The starting design is a 75-residue minibinder that lays two helices against its target, a putative periplasmic protein from Shewanella.

Target sequence: MNIKPLKILCTLYLLLSPAALSAQPQQFHRLSLSDGTNNKLSIQVDVIQFNTLTEKPYLALWYSLPNKQYTPLKVLRADSKWLRDLKSFWRFIARYQREKLDGITAATVKPGLHQFVFELPDKAMTHVHQYWLEVVRENGKRELLNISMPPQQQNKSCVNGTTEVNIFCVEYH

Starting binder: QQQQILQQLQQMAQQVDKQNKQMLEEFNEMEDEGKEEGMDEKDLEKMLDKAAEEKVEENQANMQFLDQQWQAYRQ

The two are predicted to dock like this:
Amino acid sequence: MNIKPLKILCTLYLLLSPAALSAQPQQFHRLSLSDGTNNKLSIQVDVIQFNTLTEKPYLALWYSLPNKQYTPLKVLRADSKWLRDLKSFWRFIARYQREKLDGITAATVKPGLHQFVFELPDKAMTHVHQYWLEVVRENGKRELLNISMPPQQQNKSCVNGTTEVNIFCVEYH
Amino acid sequence: QQQQILQQLQQMAQQVDKQNKQMLEEFNEMEDEGKEEGMDEKDLEKMLDKAAEEKVEENQANMQFLDQQWQAYRQ
Repeated sequence: MNIKPLKILCTLYLLLSPAALSAQPQQFHRLSLSDGTNNKLSIQVDVIQFNTLTEKPYLALWYSLPNKQYTPLKVLRADSKWLRDLKSFWRFIARYQREKLDGITAATVKPGLHQFVFELPDKAMTHVHQYWLEVVRENGKRELLNISMPPQQQNKSCVNGTTEVNIFCVEYH
Repeated sequence: QQQQILQQLQQMAQQVDKQNKQMLEEFNEMEDEGKEEGMDEKDLEKMLDKAAEEKVEENQANMQFLDQQWQAYRQ
């Protein structure tokens, strides 16, 4: 009997950034998602940092349903012209749905570990949802990852990246 | 049993995700080859857009199949 590969669970379940306490009024109090398990979707992204001069990433998060319905979740950018450098996000979402990007766009982040929390999509417990991450850097390096999430509560799936992302995780609460 | 069926459904999801990863590697190879051959950037983007549309249809069929299996499992 072959031993199945051990699941590599991300032991870095950081609900909030490690720096959350330094800006107390501007940071929500560090709340455990276990206390706020009210149909939440959390996404964890660890962007590779090769050295202290590593370029800041631009990234996009979105999901799709089996009927080709695409929904953007988050866009992190420093310069508006980079939307075309996020080529998959551009092809499926930004070219056709630019007005839906209002309210989900923010300044890009430093490399490293980041966590995002969203409202659980309405049909997450009835249909498979596929979650996508695209990361691009100003030097043109790009990585695209996806996770197909089953319609189950209290489920987490992770995938390792190769070139720009250490790990991408999606969790239903 | 129910846990065995659940594991099979999770393996199907992993197979879908693996096929998508192969597709992304193919896109990177197509882009790299076009750049090495000096292909016009506009023509290369059109080629990649067409290939992406074809792969979206394939992925959607795989997602529909996986979703149907989950619906059947929960019945």

Helix 1 crosses the target strands bearing W132, L144 and S148, while helix 2 runs from the target's basic R91 and R95 to its loops around P66 and V128. All structures and outcomes here are computed, not measured. Each mutant is built on the running best, initially this design.

What does Q64I/D67Q do, given that binder Q64 hydrogen-bonds to target P66's backbone, and binder D67 to target H127 and V128?

Prediction: The mutant comes out about level and is not kept. I64 only grazes P66, while Q67 bonds to the target backbone at T126 and V128, perhaps offsetting the bonds lost.

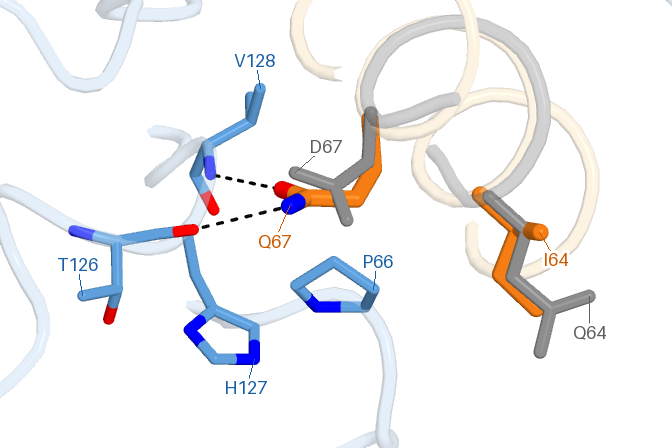
D67Q and Q64I beside target P66, T126, H127 and V128, with old side chains gray, new ones orange and target residues blue. Here and below, any dashes link polar atoms that lie close in one sampled model; the text follows the consensus of the predictions, so the two can differ.

How about L24R/Q60K, where binder L24 rests on target L144, and binder Q60 on target N67 and K68?

Prediction: This pair comes out behind. R24 still meets L144, but K60 loses K68. Both add positive charge near basic target residues, so repulsion may contribute.

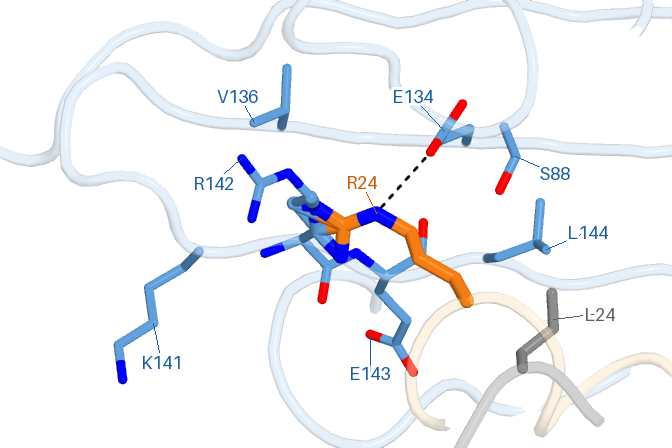
L24R among target K141, R142, E143 and L144.

What follows from Q60W/W70Y, which changes that same glutamine and the binder tryptophan lying on target V128 and P150 through Q152?

Prediction: It is roughly a tie, and the start stays. W60 spreads over target S64, L65, P66, K68 and Y70, while the binder's new tyrosine loses Q152. A gain and a loss may cancel.

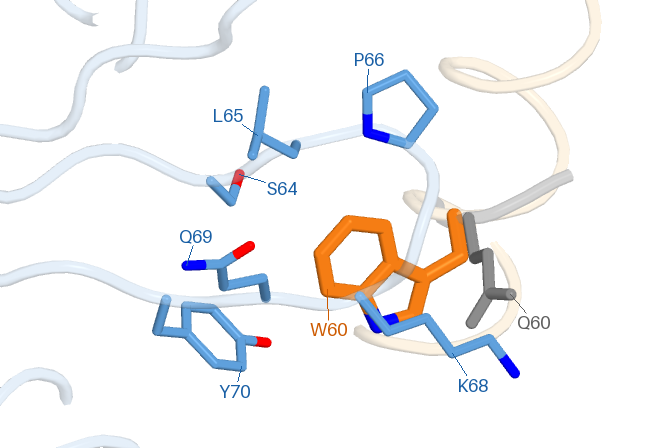
Q60W with target S64, L65, P66, K68 and Y70.

Binder N20 sits against target W132 and N146, and binder L66 against target V128. How does N20F/L66M fare?

Prediction: It falls behind. F20 keeps W132 but loses N146, and M66 brushes target V128 and S148. A bulky ring may suit this partly polar spot poorly, though the pair alone cannot assign blame.

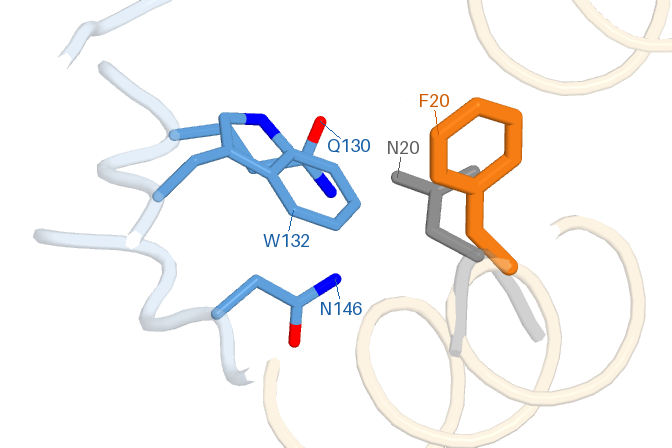
N20F near target Q130, W132 and N146.

What happens with L48E/D49Y, where binder L48 skims target R91 and binder D49 forms salt bridges to target R91 and R95?

Prediction: The mutant ends up behind. E48 pairs with target K87 and R142, while Y49 merely leans on R91. The new salt bridges apparently do not make up for the old.

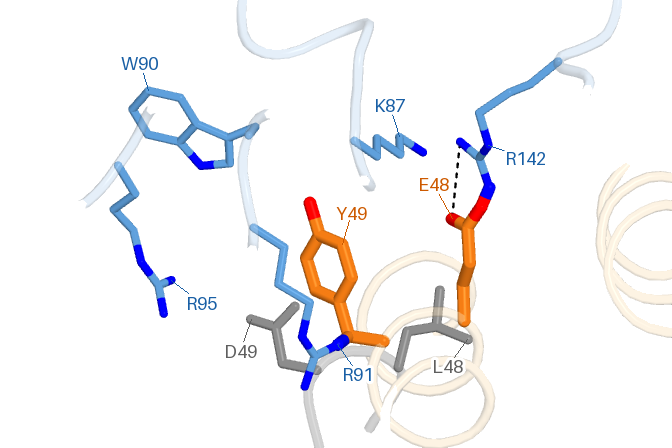
D49Y and L48E with target K87, R91, R95 and R142.

Binder D17 hydrogen-bonds to target N146 and S148, and binder D67 to the target's H127 loop. Where does D17H/D67I land?

Prediction: Far behind, with no reliable placement of the binder. Removing polar anchors from both helices at once is a plausible cause.

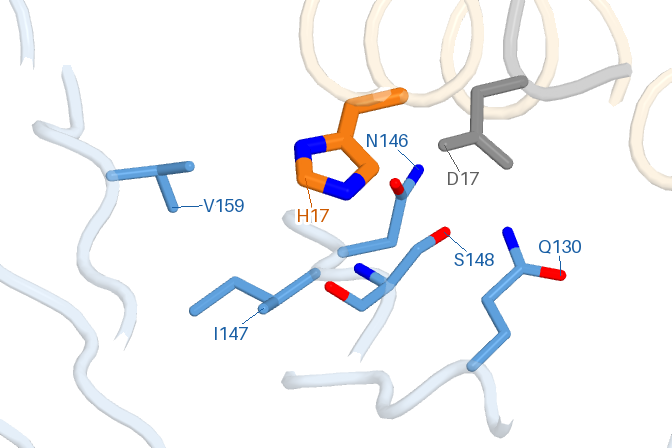
D17H with target Q130, N146, I147 and S148.

What of Q64L alone, replacing the binder glutamine bonded to target P66's backbone?

Prediction: Little changes, and the start remains the running best. L64 touches P66 without the hydrogen bond, suggesting that this bond is dispensable.

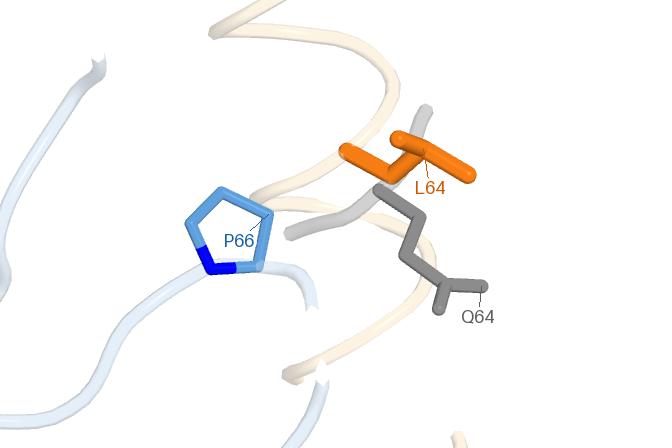
Q64L next to target P66.

How does L6K/D67E compare, when binder L6 hardly reaches target Q152 and binder D67 holds target H127 and V128?

Prediction: It finishes about even and is set aside. K6 makes no lasting contact. E67 preserves the bonds to H127 and V128's backbone, probably because it keeps the carboxylate.

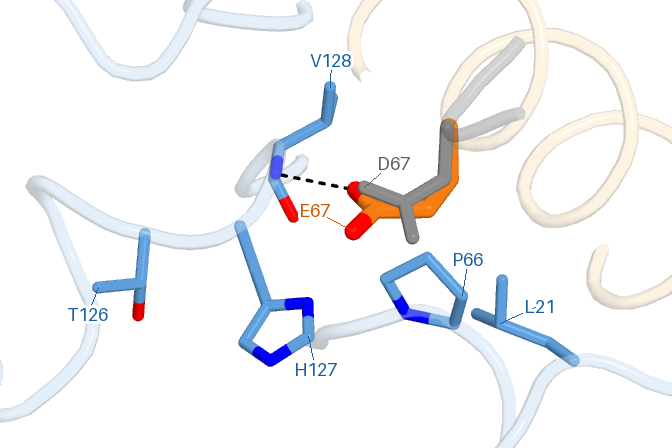
D67E beside target P66, T126, H127 and V128.

And L66M by itself, at the binder leucine resting on target V128?

Prediction: This one comes out ahead and becomes the running best. M66 only brushes target V128 and S148, which explains little, but the binder shifts and its D17 and N20 gain contacts with target N146. Flexible methionine may let helix 1 settle. The result also points to N20F as the earlier pair's liability.

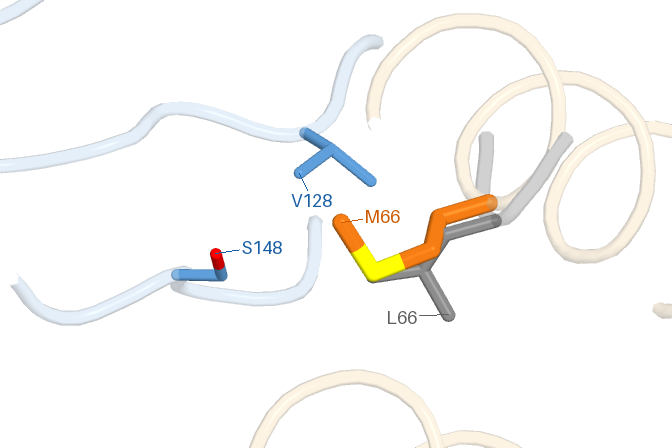
L66M with target V128 and S148.

With M66 in place, what does V16R/L24R do? Binder V16 lightly touches target Q130 and S148, and binder L24 lies on target L144.

Prediction: It drops far behind, and no dependable binding pose emerges. Long, charged arginines may fit these strands poorly. Both mutants containing L24R trail, though neither isolates it.

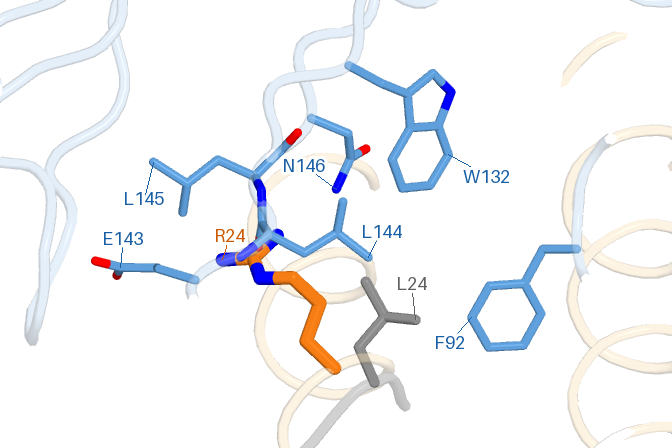
L24R overlaid on the earlier pose, near target F92, W132 and L144.

What about L24V/R74V, changing that leucine and the binder arginine that touches target P151 and bonds to the target backbone at M125 and T126?

Prediction: The pair comes out behind. V24 retains L144, but V74 has no stable contact, and binder W70 loses target V128. Valine's lack of reach and side-chain hydrogen bonds at 74 may be responsible.

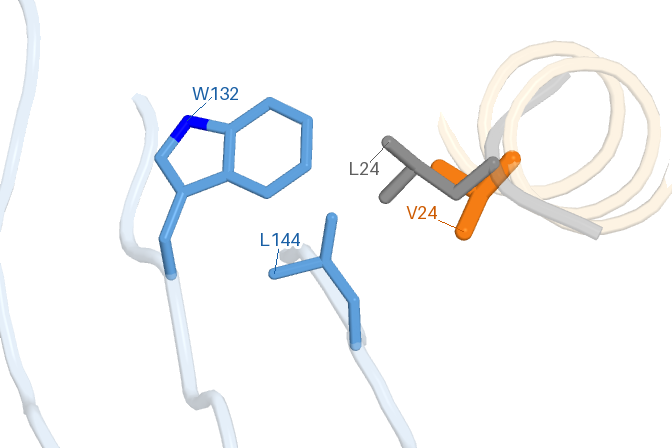
L24V by target W132 and L144.

Binder N28 grazes target R142, and binder V56 sits on target F92. How does N28V/V56Q turn out?

Prediction: It moves ahead, and both mutations join the running best. V28 nestles against target K87 and R142, while Q56 reaches target Y70 as well as F92. Binder D17 and N20 now bond to target Q130. Fuller packing may help, but neither mutation can claim sole credit.

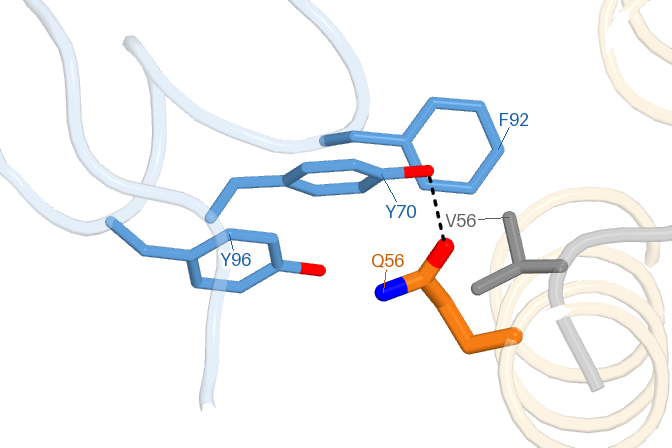
V56Q among target Y70, F92 and Y96.

What comes of E45Q, at the binder glutamate salt-bridged to target R91?

Prediction: The two designs are about level, so E45 stays. Q45 hydrogen-bonds to R91, which seems an adequate substitute for the charge pair.

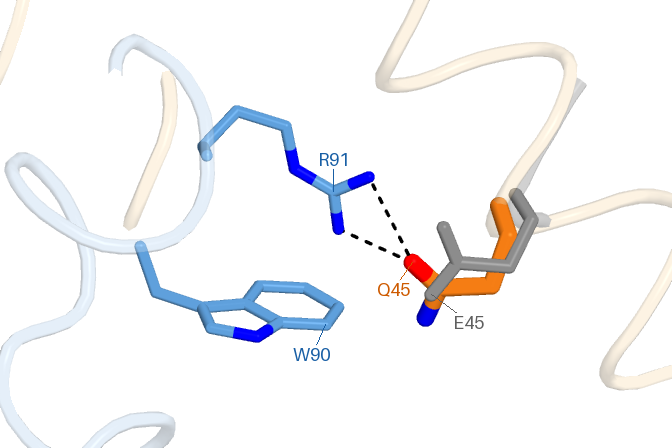
E45Q near target W90 and R91.

Binder Q60 now touches target P66 and bonds to the target backbone at L65, N67 and K68. What does Q60S do?

Prediction: It roughly ties, and Q60 is retained. S60 bonds to P66's backbone and touches K68, so a shorter polar residue can apparently serve this loop too.

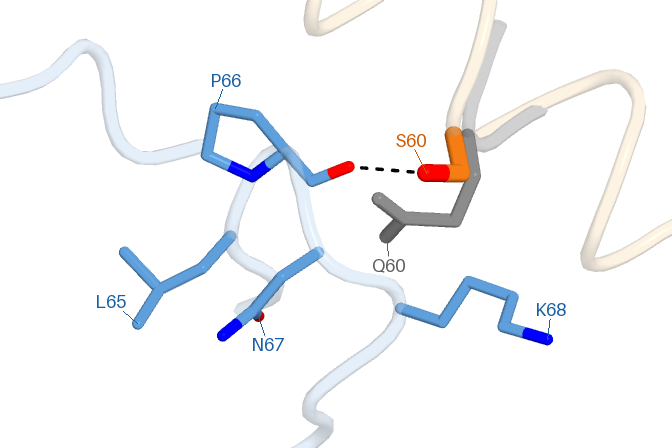
Q60S with target L65, P66, N67 and K68.

How does A13L/L24Q fare, with binder A13 just reaching target S148, and binder L24 tucked against target F92, W132 and L144?

Prediction: Neither ahead nor behind, it is not carried forward. L13 contacts target V128 and S148 through P150, whereas Q24 keeps only L144. Packing gained at one site may balance packing lost at the other.

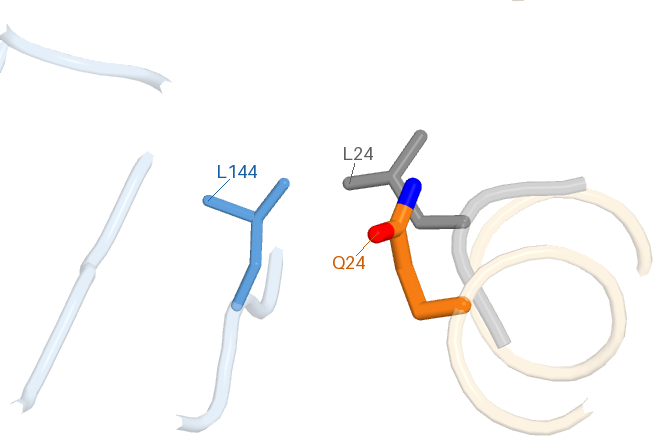
L24Q beside target L144.

What results from D17S/M63Y? Binder D17 bonds to target Q130, N146 and S148 while lying along N146 through S148, and binder M63 covers target P66, V128 and Q130.

Prediction: The mutant lands behind. S17 keeps those bonding partners but loses the packing and the bond to S148's backbone. Y63 adds backbone bonds to target S64, V128 and Q130, while binder Q60 and Q64 lose bonds nearby. Serine may be too small, or tyrosine too bulky.

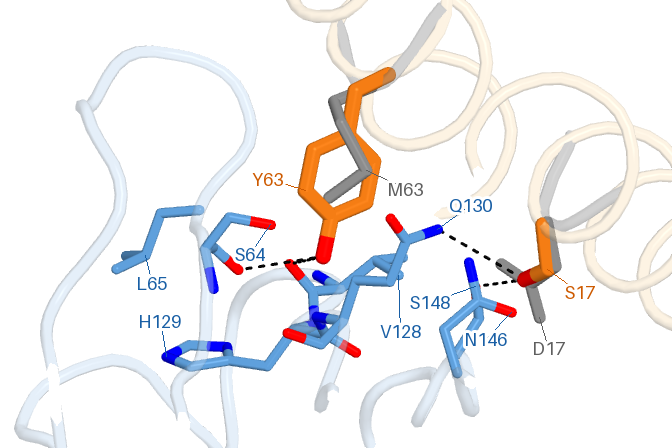
M63Y and D17S with target S64, V128, Q130, N146 and S148.

Binder F27 leans on target R91 and F92, while binder E58 has no consistent partner on the target. Where does F27V/E58Q stand?

Prediction: It comes out ahead and becomes the running best. V27 keeps F92, binder A52 gains R91, binder Q56 loses F92, and Q58 stays clear of the target. The contacts offer no clear explanation, though a smaller side chain might give R91 room.

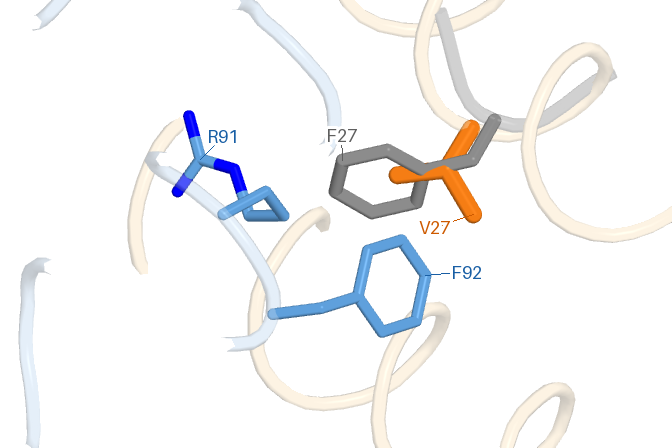
F27V against target R91 and F92.

The overall best carries F27V/N28V/V56Q/E58Q/L66M and comes out far ahead of the start in the prediction, with a confidently modelled interface.

Final binder: QQQQILQQLQQMAQQVDKQNKQMLEEVVEMEDEGKEEGMDEKDLEKMLDKAAEEKQEQNQANMQFMDQQWQAYRQ

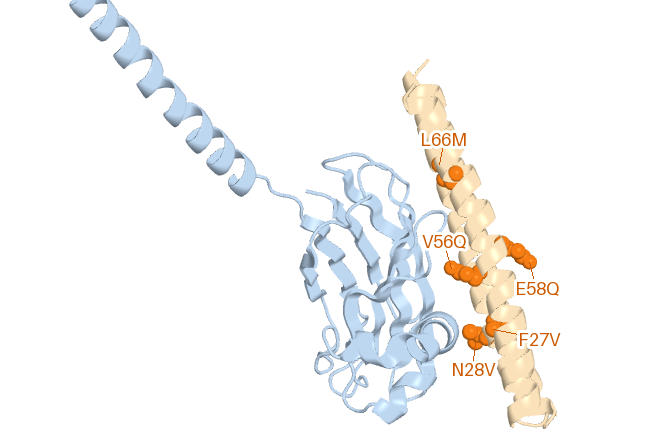
The final complex, with the target pale blue, the binder pale orange and side chains that differ from the start as orange spheres.

Against this target, the predictions favor a polar anchor on each binder helix: aspartate at 17 for target Q130, N146 and S148, and a hydrogen-bonding residue at 67 for the target's H127 loop, where aspartate, glutamate and glutamine all appear workable. They also favor keeping binder N20 by target W132, binder D49 opposite target R91 and R95, and binder R74 within reach of the target backbone.

For packing, the favored binder places L24 on target F92, W132 and L144, and M63, M66 and W70 around target V128. It has compact valines at 27 and 28 and glutamines at 56 and 58, although these arrive only in pairs. Binder positions 45, 60 and 64 look tolerant. Judging from paired mutations, the predictions discourage arginine at 16 or 24, lysine at 60, aromatic rings at 20, 49 or 63, shortening D17 or R74, and especially replacing both polar anchors together.